# A nanobody against the UPF0102 protein COS81_04430

The target, the bacterial UPF0102 protein COS81_04430: MQEDIMNRKVLGALGEEKAKHYFQKKGYTVVSQNYQLHHGEIDLIVRAKKQLIFVEVKTRVSGQFGLPEESITYKKAKSLMRSVKYYLSRGNFEGFSWQIDLVAINLDEQGKAERFEHFENIIGA

The starting nanobody: QVQLVESGGGLVQAEGSLRLSCLVSGDSSRYAWMGWYRQAPGKQREFVARIFQFGRPSYADSVRGRFTISKDNSKKTLYLQMGSLQPEDTAVYYCRLRSDSGYWGQGTQVTVSS

In silico complex, binder last:
């Protein structure tokens, strides 16, 4: 199991679970995890009252190149916005506010968070 | 294409202040984030401050509370207000813009004397 913690897929899933717990502790309900679309995915969707937050989760381990949030390119930002707009078009969200946030996590070799940072509203319409 | 030109560096005494500017030429509307990085002699380039296009700024722990990043969209300029400067802040400071690729300025030298 220690080797699996160093596996990138396992570490990404662990980061997403930490992000989920973070929002649950803040009083948000998890609407969806890993919402799949034809042209992309949304890592986490959370809700409180009439507010939706679409969350991109970026996870790195110690020694990996760059900070996790540095991987957000303009193309990725646009792709995420398209995915979010598609999601909104398929439901009845009249009167909702929404935003796209980033959670950036650096994990140690044992999968413990060395850094956990929540960036609110990183991509706008 | 985007070009970044830093200015405002120089020599300053400890506890002093400087404001760095980064003028963006070209298409400055197609980016995810902008930021400042620095490189001291013999060290790797390190993150200082970042601001997402519509988000709040974030800072390296070493500069939090002393530095303020901001942007003026009408002037297409990114700023770094540096206060309470210490000798360990001595470095070449680089502006960075992240679109689909990353752009760097040529850097501006900041030297803090004791």
């Amino acid at each position: 199991m220690q080797e699996d913690i160093m596996n990138r897929k396992v570490l990404g899933a662990l980061g997403e679970e930490k992000a989920k717990h973070y929002f649950q502790k803040k009083g948000y309900t998890v609407v969806s995890q890993n919402y799949q679309l034809h042209h992309g995915e949304i890592d986490l969707i959370v809700r409180a009252k009439k507010q939706l937050i679409f969350v991109e989760v970026k996870t790195r381990v110690s020694g990996q190149f760059g900070l996790p949030e540095e991987s957000i390119t303009y193309k990725k930002a646009k792709s995420l916005m398209r995915s979010v707009k598609y999601y909104l078009s398929r439901g009845n969200f009249e009167g909702f506010s929404w935003q796209i946030d980033l959670v950036a996590i650096n994990l140690d070799e044992q999968g413990k968070a060395e850094r956990f940072e929540h960036f609110e509203n990183i991509i706008g319409a | 294409q985007v070009q970044l030109v830093e200015s405002g560096g120089g020599l300053v005494q400890a506890e002093g202040s400087l404001r760095l500017s980064c003028l963006v030429s070209g298409d400055s509307s197609r980016y995810a984030w902008m930021g400042w990085y620095r490189q001291a002699p013999g060290k790797q380039r390190e993150f200082v401050a970042r601001i997402f296009q519509f988000g709040r700024p974030s800072y390296a722990d070493s500069v939090r509370g002393r530095f303020t990043i901001s942007k003026d969209n009408s002037k297409k300029t990114l700023y770094l207000q540096m206060g309470s400067l210490q000798p360990e802040d001595t470095a070449v400071y680089y502006c960075r813009l992240r679109s689909d690729s990353g752009y760097w300025g040529q850097g501006t030298q900041v030297t803090v004397s004791s």

Residues are numbered sequentially along each chain, without an antibody numbering scheme. All structures are predictions, and each effect comes from comparing modelled interfaces, with nothing measured.

## The site

The site has two main parts. One runs from target Leu67 to Lys75, including the acidic pair Glu69 and Glu70, followed by Ile72, Thr73 and Tyr74. The binder meets it with all three CDRs and with framework residues Tyr37 and Phe47. The other is the target's largely nonpolar tail, from Phe119 to Gly124, which faces CDR2. Each round makes replacements in the working design, the best binder so far, and is judged against it.

## Across the three CDRs

Round 1 makes Ser29Leu/Phe54Leu/Asp100Asn, and the computed result is much tighter binding. Binder Phe54 touched only target Gly124, whereas Leu54 lies along Asn121 to Gly124 and forms a backbone hydrogen bond with Ile122. Binder Gln53 gains a hydrogen bond to the Gly124 backbone, although Phe52 loses contact with target Ile72. Position 29 still only grazes target Tyr74, and position 100 keeps its contacts with Lys75. A closer fit to the tail is a plausible cause, but no replacement can be credited alone. All three enter the working design.

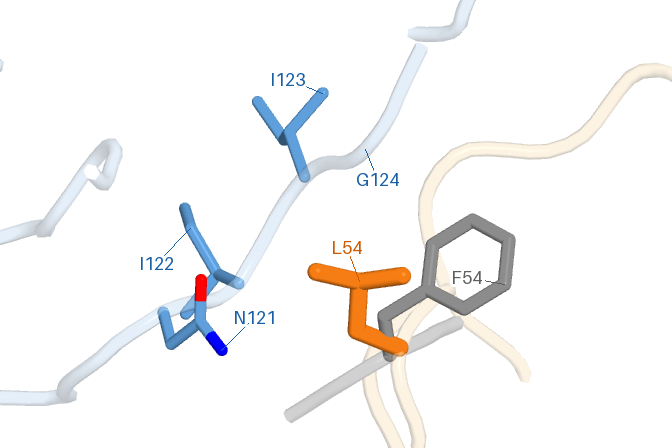
Phe54Leu beside target Asn121 to Gly124, with the old side chain gray, the new one orange and target residues blue. The close-ups each come from a single predicted structure, whose polar contacts are dashed; the discussion ignores those that don't recur across predictions.

In round 2, the Gly102Ser variant is predicted to bind more tightly than the working design. Neither residue makes lasting contact with the target. Elsewhere, binder Arg98 gains a hydrogen bond to the backbone of target Glu70, while Asn100 stops packing against Lys75. Serine is less flexible than glycine and may steady CDR3. It is carried forward.

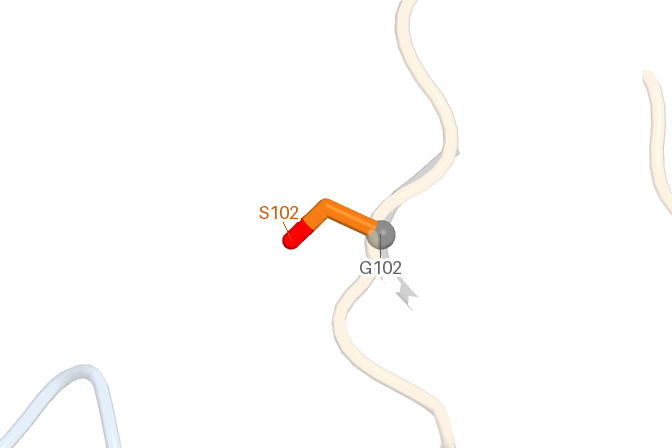
Gly102Ser, with no target residue near enough to be drawn.

## CDR2 and the contact with target Tyr74

Round 3 tries Phe52Met, which greatly weakens predicted binding. The binder's phenylalanine rested against target Leu102, Phe119 and Ile122. Methionine keeps only Ile122 of these and touches Glu69, and neighbouring Gln53 loses its hold on Ile122, Ile123 and Gly124. A flat, rigid ring may both cover this nonpolar patch and position the loop in a way a flexible chain cannot. Phe52 stays.

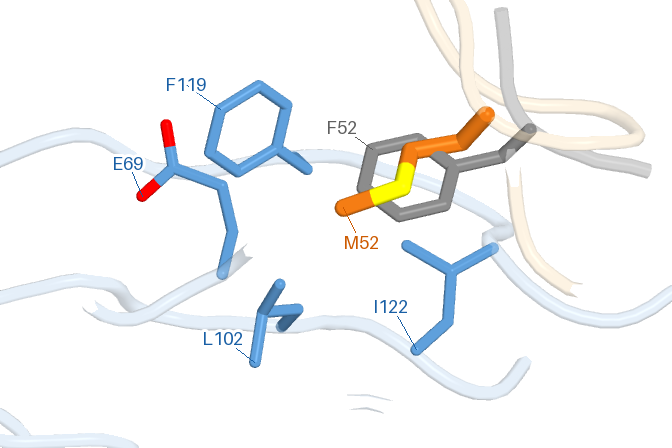
Phe52Met with target Glu69, Leu102, Phe119 and Ile122.

For Arg50Asn, in round 4, the expected effect is strongly unfavorable. Binder Arg50 packed against target Glu69 and formed a salt bridge with it, despite the like charge of target Arg115 nearby. With asparagine, the model finds no dependable placement for the binder. The short, neutral side chain presumably lacks the reach and charge that Glu69 calls for, and Arg50 is retained.

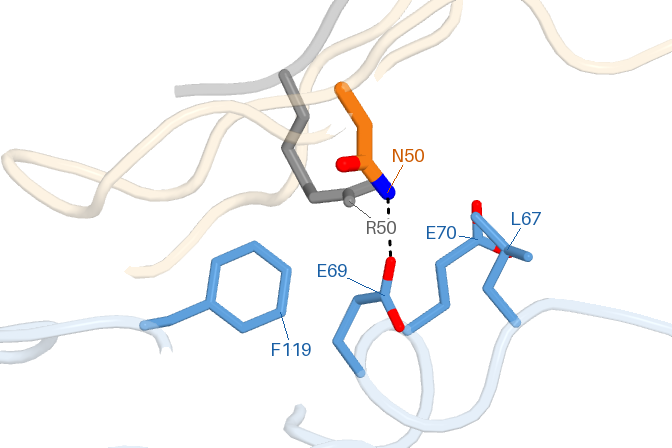
Arg50Asn with target Leu67, Glu69, Glu70 and Phe119.

If Arg30Phe is built in, as in round 5, the target is predicted to find the binder a much looser partner. Both side chains lean on target Tyr74. The losses appear over in CDR2, where binder Gln53 and Leu54 give up their backbone hydrogen bonds to target Ile122, and Gln53 leaves Ile123. The local contact does not explain this distant effect. Arg30 remains.

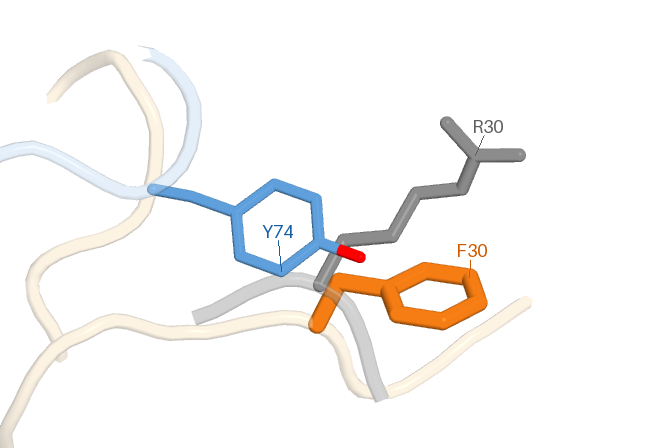
Arg30Phe beside target Tyr74.

Round 6 brings Gly55Ala, and the prediction is a large impairment. Binder Gly55 made a backbone hydrogen bond with target Asn121. Alanine touches Ile122 instead, and the backbone bonds from binder Gln53 and Leu54 to Ile122 disappear. New contacts from binder Phe52 to target Ile72 and from Ser58 to Glu117 do not compensate. Pairing with the tail may need a backbone shape or close approach that glycine allows, so it is kept.

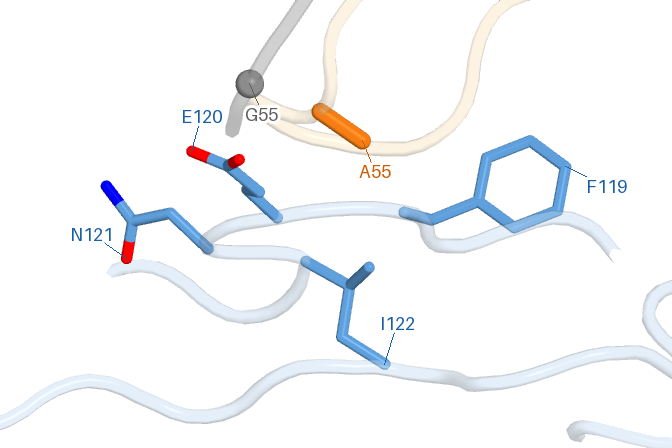
Gly55Ala with target Phe119, Glu120, Asn121 and Ile122.

Round 7 tests Phe52Val, for which computed binding is far weaker. The ring's contacts with target Leu102, Phe119 and Ile122 give way to a complex too uncertain to interpret. Valine is nonpolar but probably too short to span the patch. The working design is unchanged.

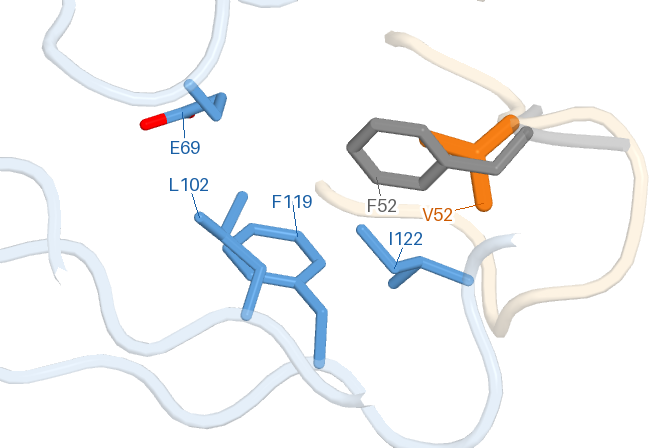
Phe52Val with target Glu69, Leu102, Phe119 and Ile122.

## CDR1 and its neighbouring loops

In round 8, the Arg30Tyr/Ala32Leu/Leu54Ile variant is modelled as binding much less tightly. Binder positions 30 and 32 keep their partners, target Tyr74 for the first and Ile72 and Thr73 for the second. Ile54, however, retains only Asn121 of the leucine's contacts. Binder Gln53 loses its backbone bond to target Ile122, and Trp33 its bond to Ile72, although Arg98 gains one there. Isoleucine branches close to the backbone and may disturb pairing with the tail, but the three effects cannot be separated. None is adopted.

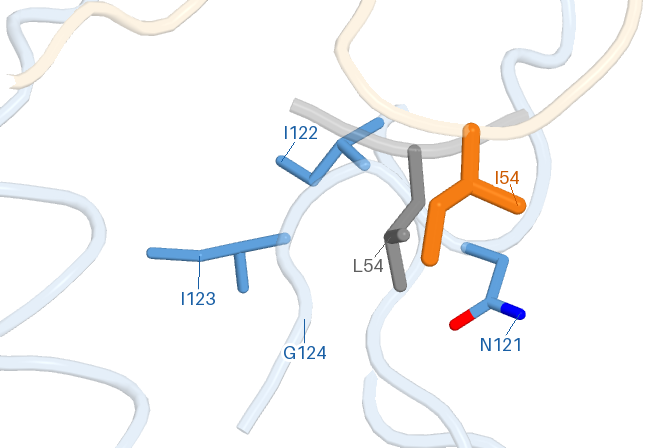
Leu54Ile with target Asn121, Ile122, Ile123 and Gly124.

Round 9 introduces Tyr31Arg, which is predicted to weaken binding sharply. Old and new side chains alike only brush target Tyr74, yet binder Leu54 loses its backbone bond to target Ile122. The direct contacts offer little explanation; the tyrosine may help shape the binder's own loops. Tyr31 stays.

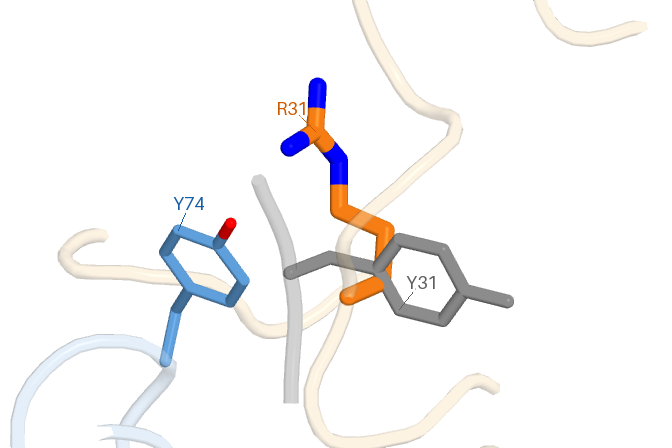
Tyr31Arg beside target Tyr74.

The predicted effect of Leu29Ile, in round 10, is highly unfavorable. Binder Leu29 had only marginal contact with target Tyr74, but its isomer leaves the model unable to place the binder reliably. So slight a contact cannot account for this, and an effect on the shape of CDR1 is only a guess. Leucine is retained.

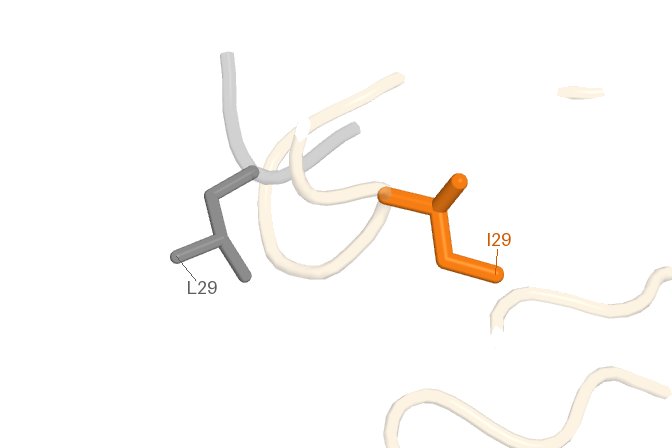
Leu29Ile laid onto the earlier design's pose, with no target residue near enough to be drawn.

With Ala32Asn/Ser99Asp/Asn100Leu, round 11 gives the target what is expected to be a far looser partner. Binder Ala32 sat against target Ile72 and Thr73, while Ser99 and Asn100 hydrogen-bonded to the backbone at Tyr74 and Lys75. The variant has no trustworthy bound structure. Changing size and polarity at three closely fitted positions may disrupt this stretch, though no single replacement can be blamed. The set is dropped.

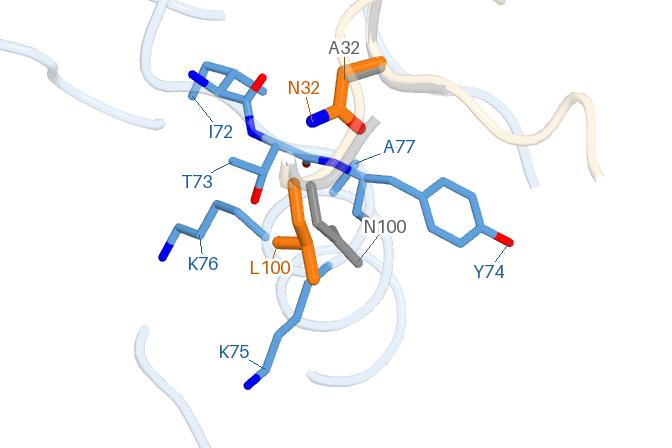
Ala32Asn and Asn100Leu laid onto the earlier design's pose, with target Ile72, Thr73, Tyr74, Lys75, Lys76 and Ala77.

Round 12 combines Tyr31His/Phe52Leu/Leu54Met, and the model points to a severe impairment. Binder Tyr31 was peripheral, but Phe52 and Leu54 supplied much of the packing on the target's tail. No convincing arrangement of the complex emerges. Losing the ring at 52 would fit the earlier results, although the other two replacements may contribute. The working design stands.

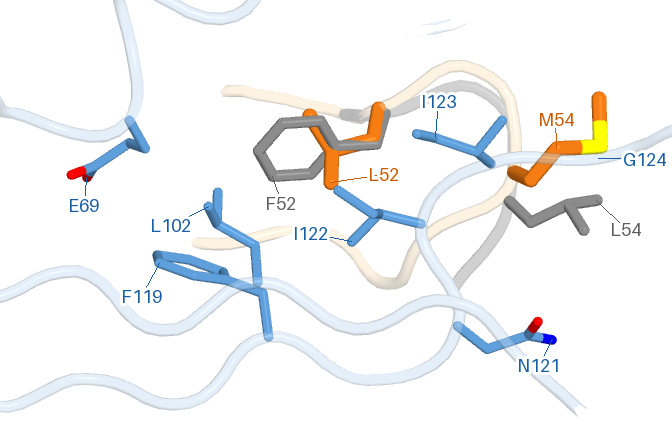
Leu54Met and Phe52Leu laid onto the earlier design's pose, with target Glu69, Leu102, Phe119 and Asn121 to Gly124.

## Around target Glu69, Glu70 and Ile72

Round 13 makes Arg96Asn, and computed binding is much weaker. Binder Arg96 formed a salt bridge with target Glu70, and with asparagine the binder's position becomes uncertain. As at position 50, the acidic pair seems to need a long, positively charged partner. Arg96 is kept.

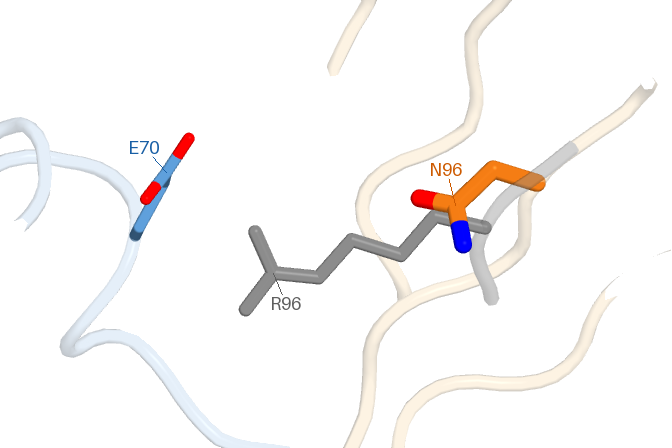
Arg96Asn beside target Glu70.

In round 14, the Trp33Asn variant is predicted to bind far less tightly than the working design. Binder Trp33 lay against target Glu70 and donated a hydrogen bond to the Ile72 backbone. Asparagine can also donate such bonds, but it offers much less surface, which may be why the model settles on no clear complex. It is not taken forward.

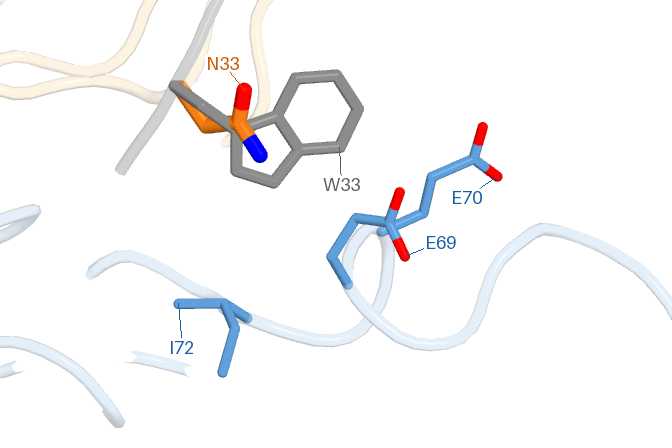
Trp33Asn laid onto the earlier design's pose, with target Glu69, Glu70 and Ile72.

Round 15 tries Trp33Phe, which improves predicted binding. Phenylalanine cannot make the tryptophan's hydrogen bond, but it packs against both target Glu70 and Ile72, and binder Arg98 now bonds to the Ile72 backbone. Contacts from binder Phe52 to target Leu102 and from Ser58 to Phe119 are lost. Taken with round 14, this suggests that aromatic packing matters more at position 33 than hydrogen bonding. Phe33 joins the working design.

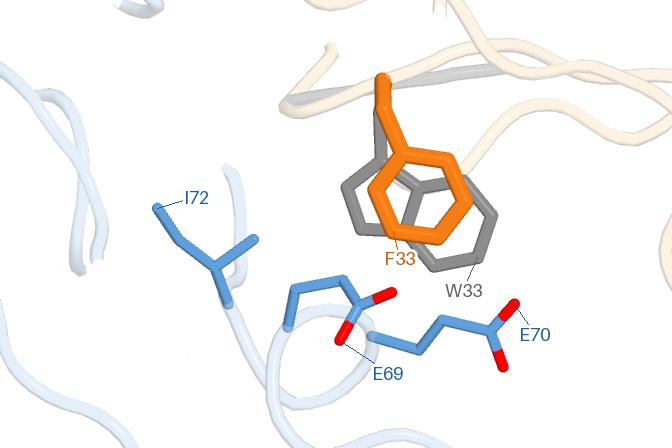
Trp33Phe with target Glu69, Glu70 and Ile72.

For Phe52Gln, in round 16, the expected effect is strongly unfavorable. In the working design, binder Phe52 now rests on target Glu69, Phe119 and Ile122, and the glutamine variant yields no reliable bound model. A flexible, polar side chain is probably a poor substitute for a ring on this mostly nonpolar surface. Phe52 stays.

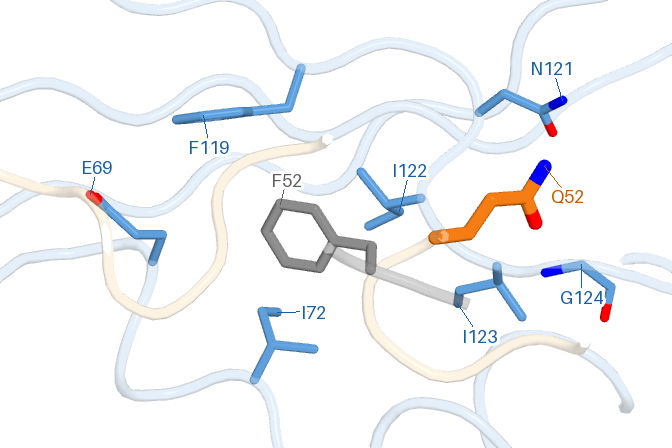
Phe52Gln with target Glu69, Ile72, Phe119 and Asn121 to Gly124.

## What the target wants from a binder

The best design comes from round 15 and carries Ser29Leu/Trp33Phe/Phe54Leu/Asp100Asn/Gly102Ser. Its interface is modelled with confidence, and it is predicted to bind much more tightly than the start.

Its sequence: QVQLVESGGGLVQAEGSLRLSCLVSGDSLRYAFMGWYRQAPGKQREFVARIFQLGRPSYADSVRGRFTISKDNSKKTLYLQMGSLQPEDTAVYYCRLRSNSSYWGQGTQVTVSS

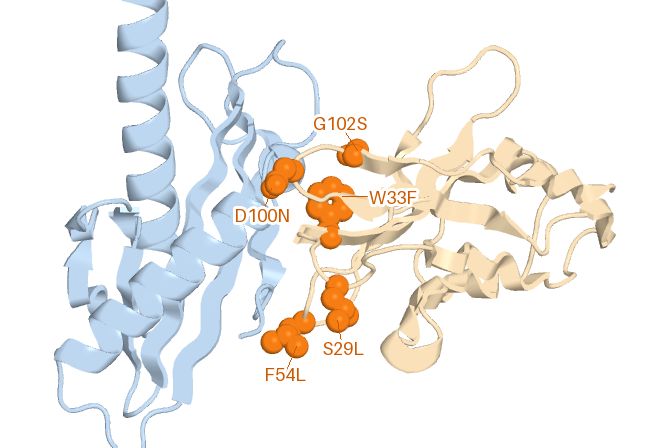
The final complex, with the target pale blue, the binder pale orange and side chains that differ from the start as orange spheres.

At target Glu69 and Glu70, the predictions favor long, positive side chains, supplied by binder Arg50 and Arg96. Beside them they favor an aromatic ring at binder position 33, with phenylalanine ahead of tryptophan. Binder Arg98, Ser99 and Asn100 hydrogen-bond to the target backbone between Glu70 and Lys75, and serine is preferred to glycine at binder position 102.

At the tail, they favor binder Phe52 against target Phe119 and Ile122, followed by a loop that pairs with the target's backbone through Gln53 and Gly55. Leucine appears to suit position 54, though it was only ever changed alongside other residues.

The predictions argue against short, neutral replacements for Arg50 or Arg96, nonaromatic residues at 33 or 52, and even a methyl group at 55. They also counsel care at binder Leu29, Arg30 and Tyr31, where contact with the target is limited but every single replacement tried carries a large predicted cost.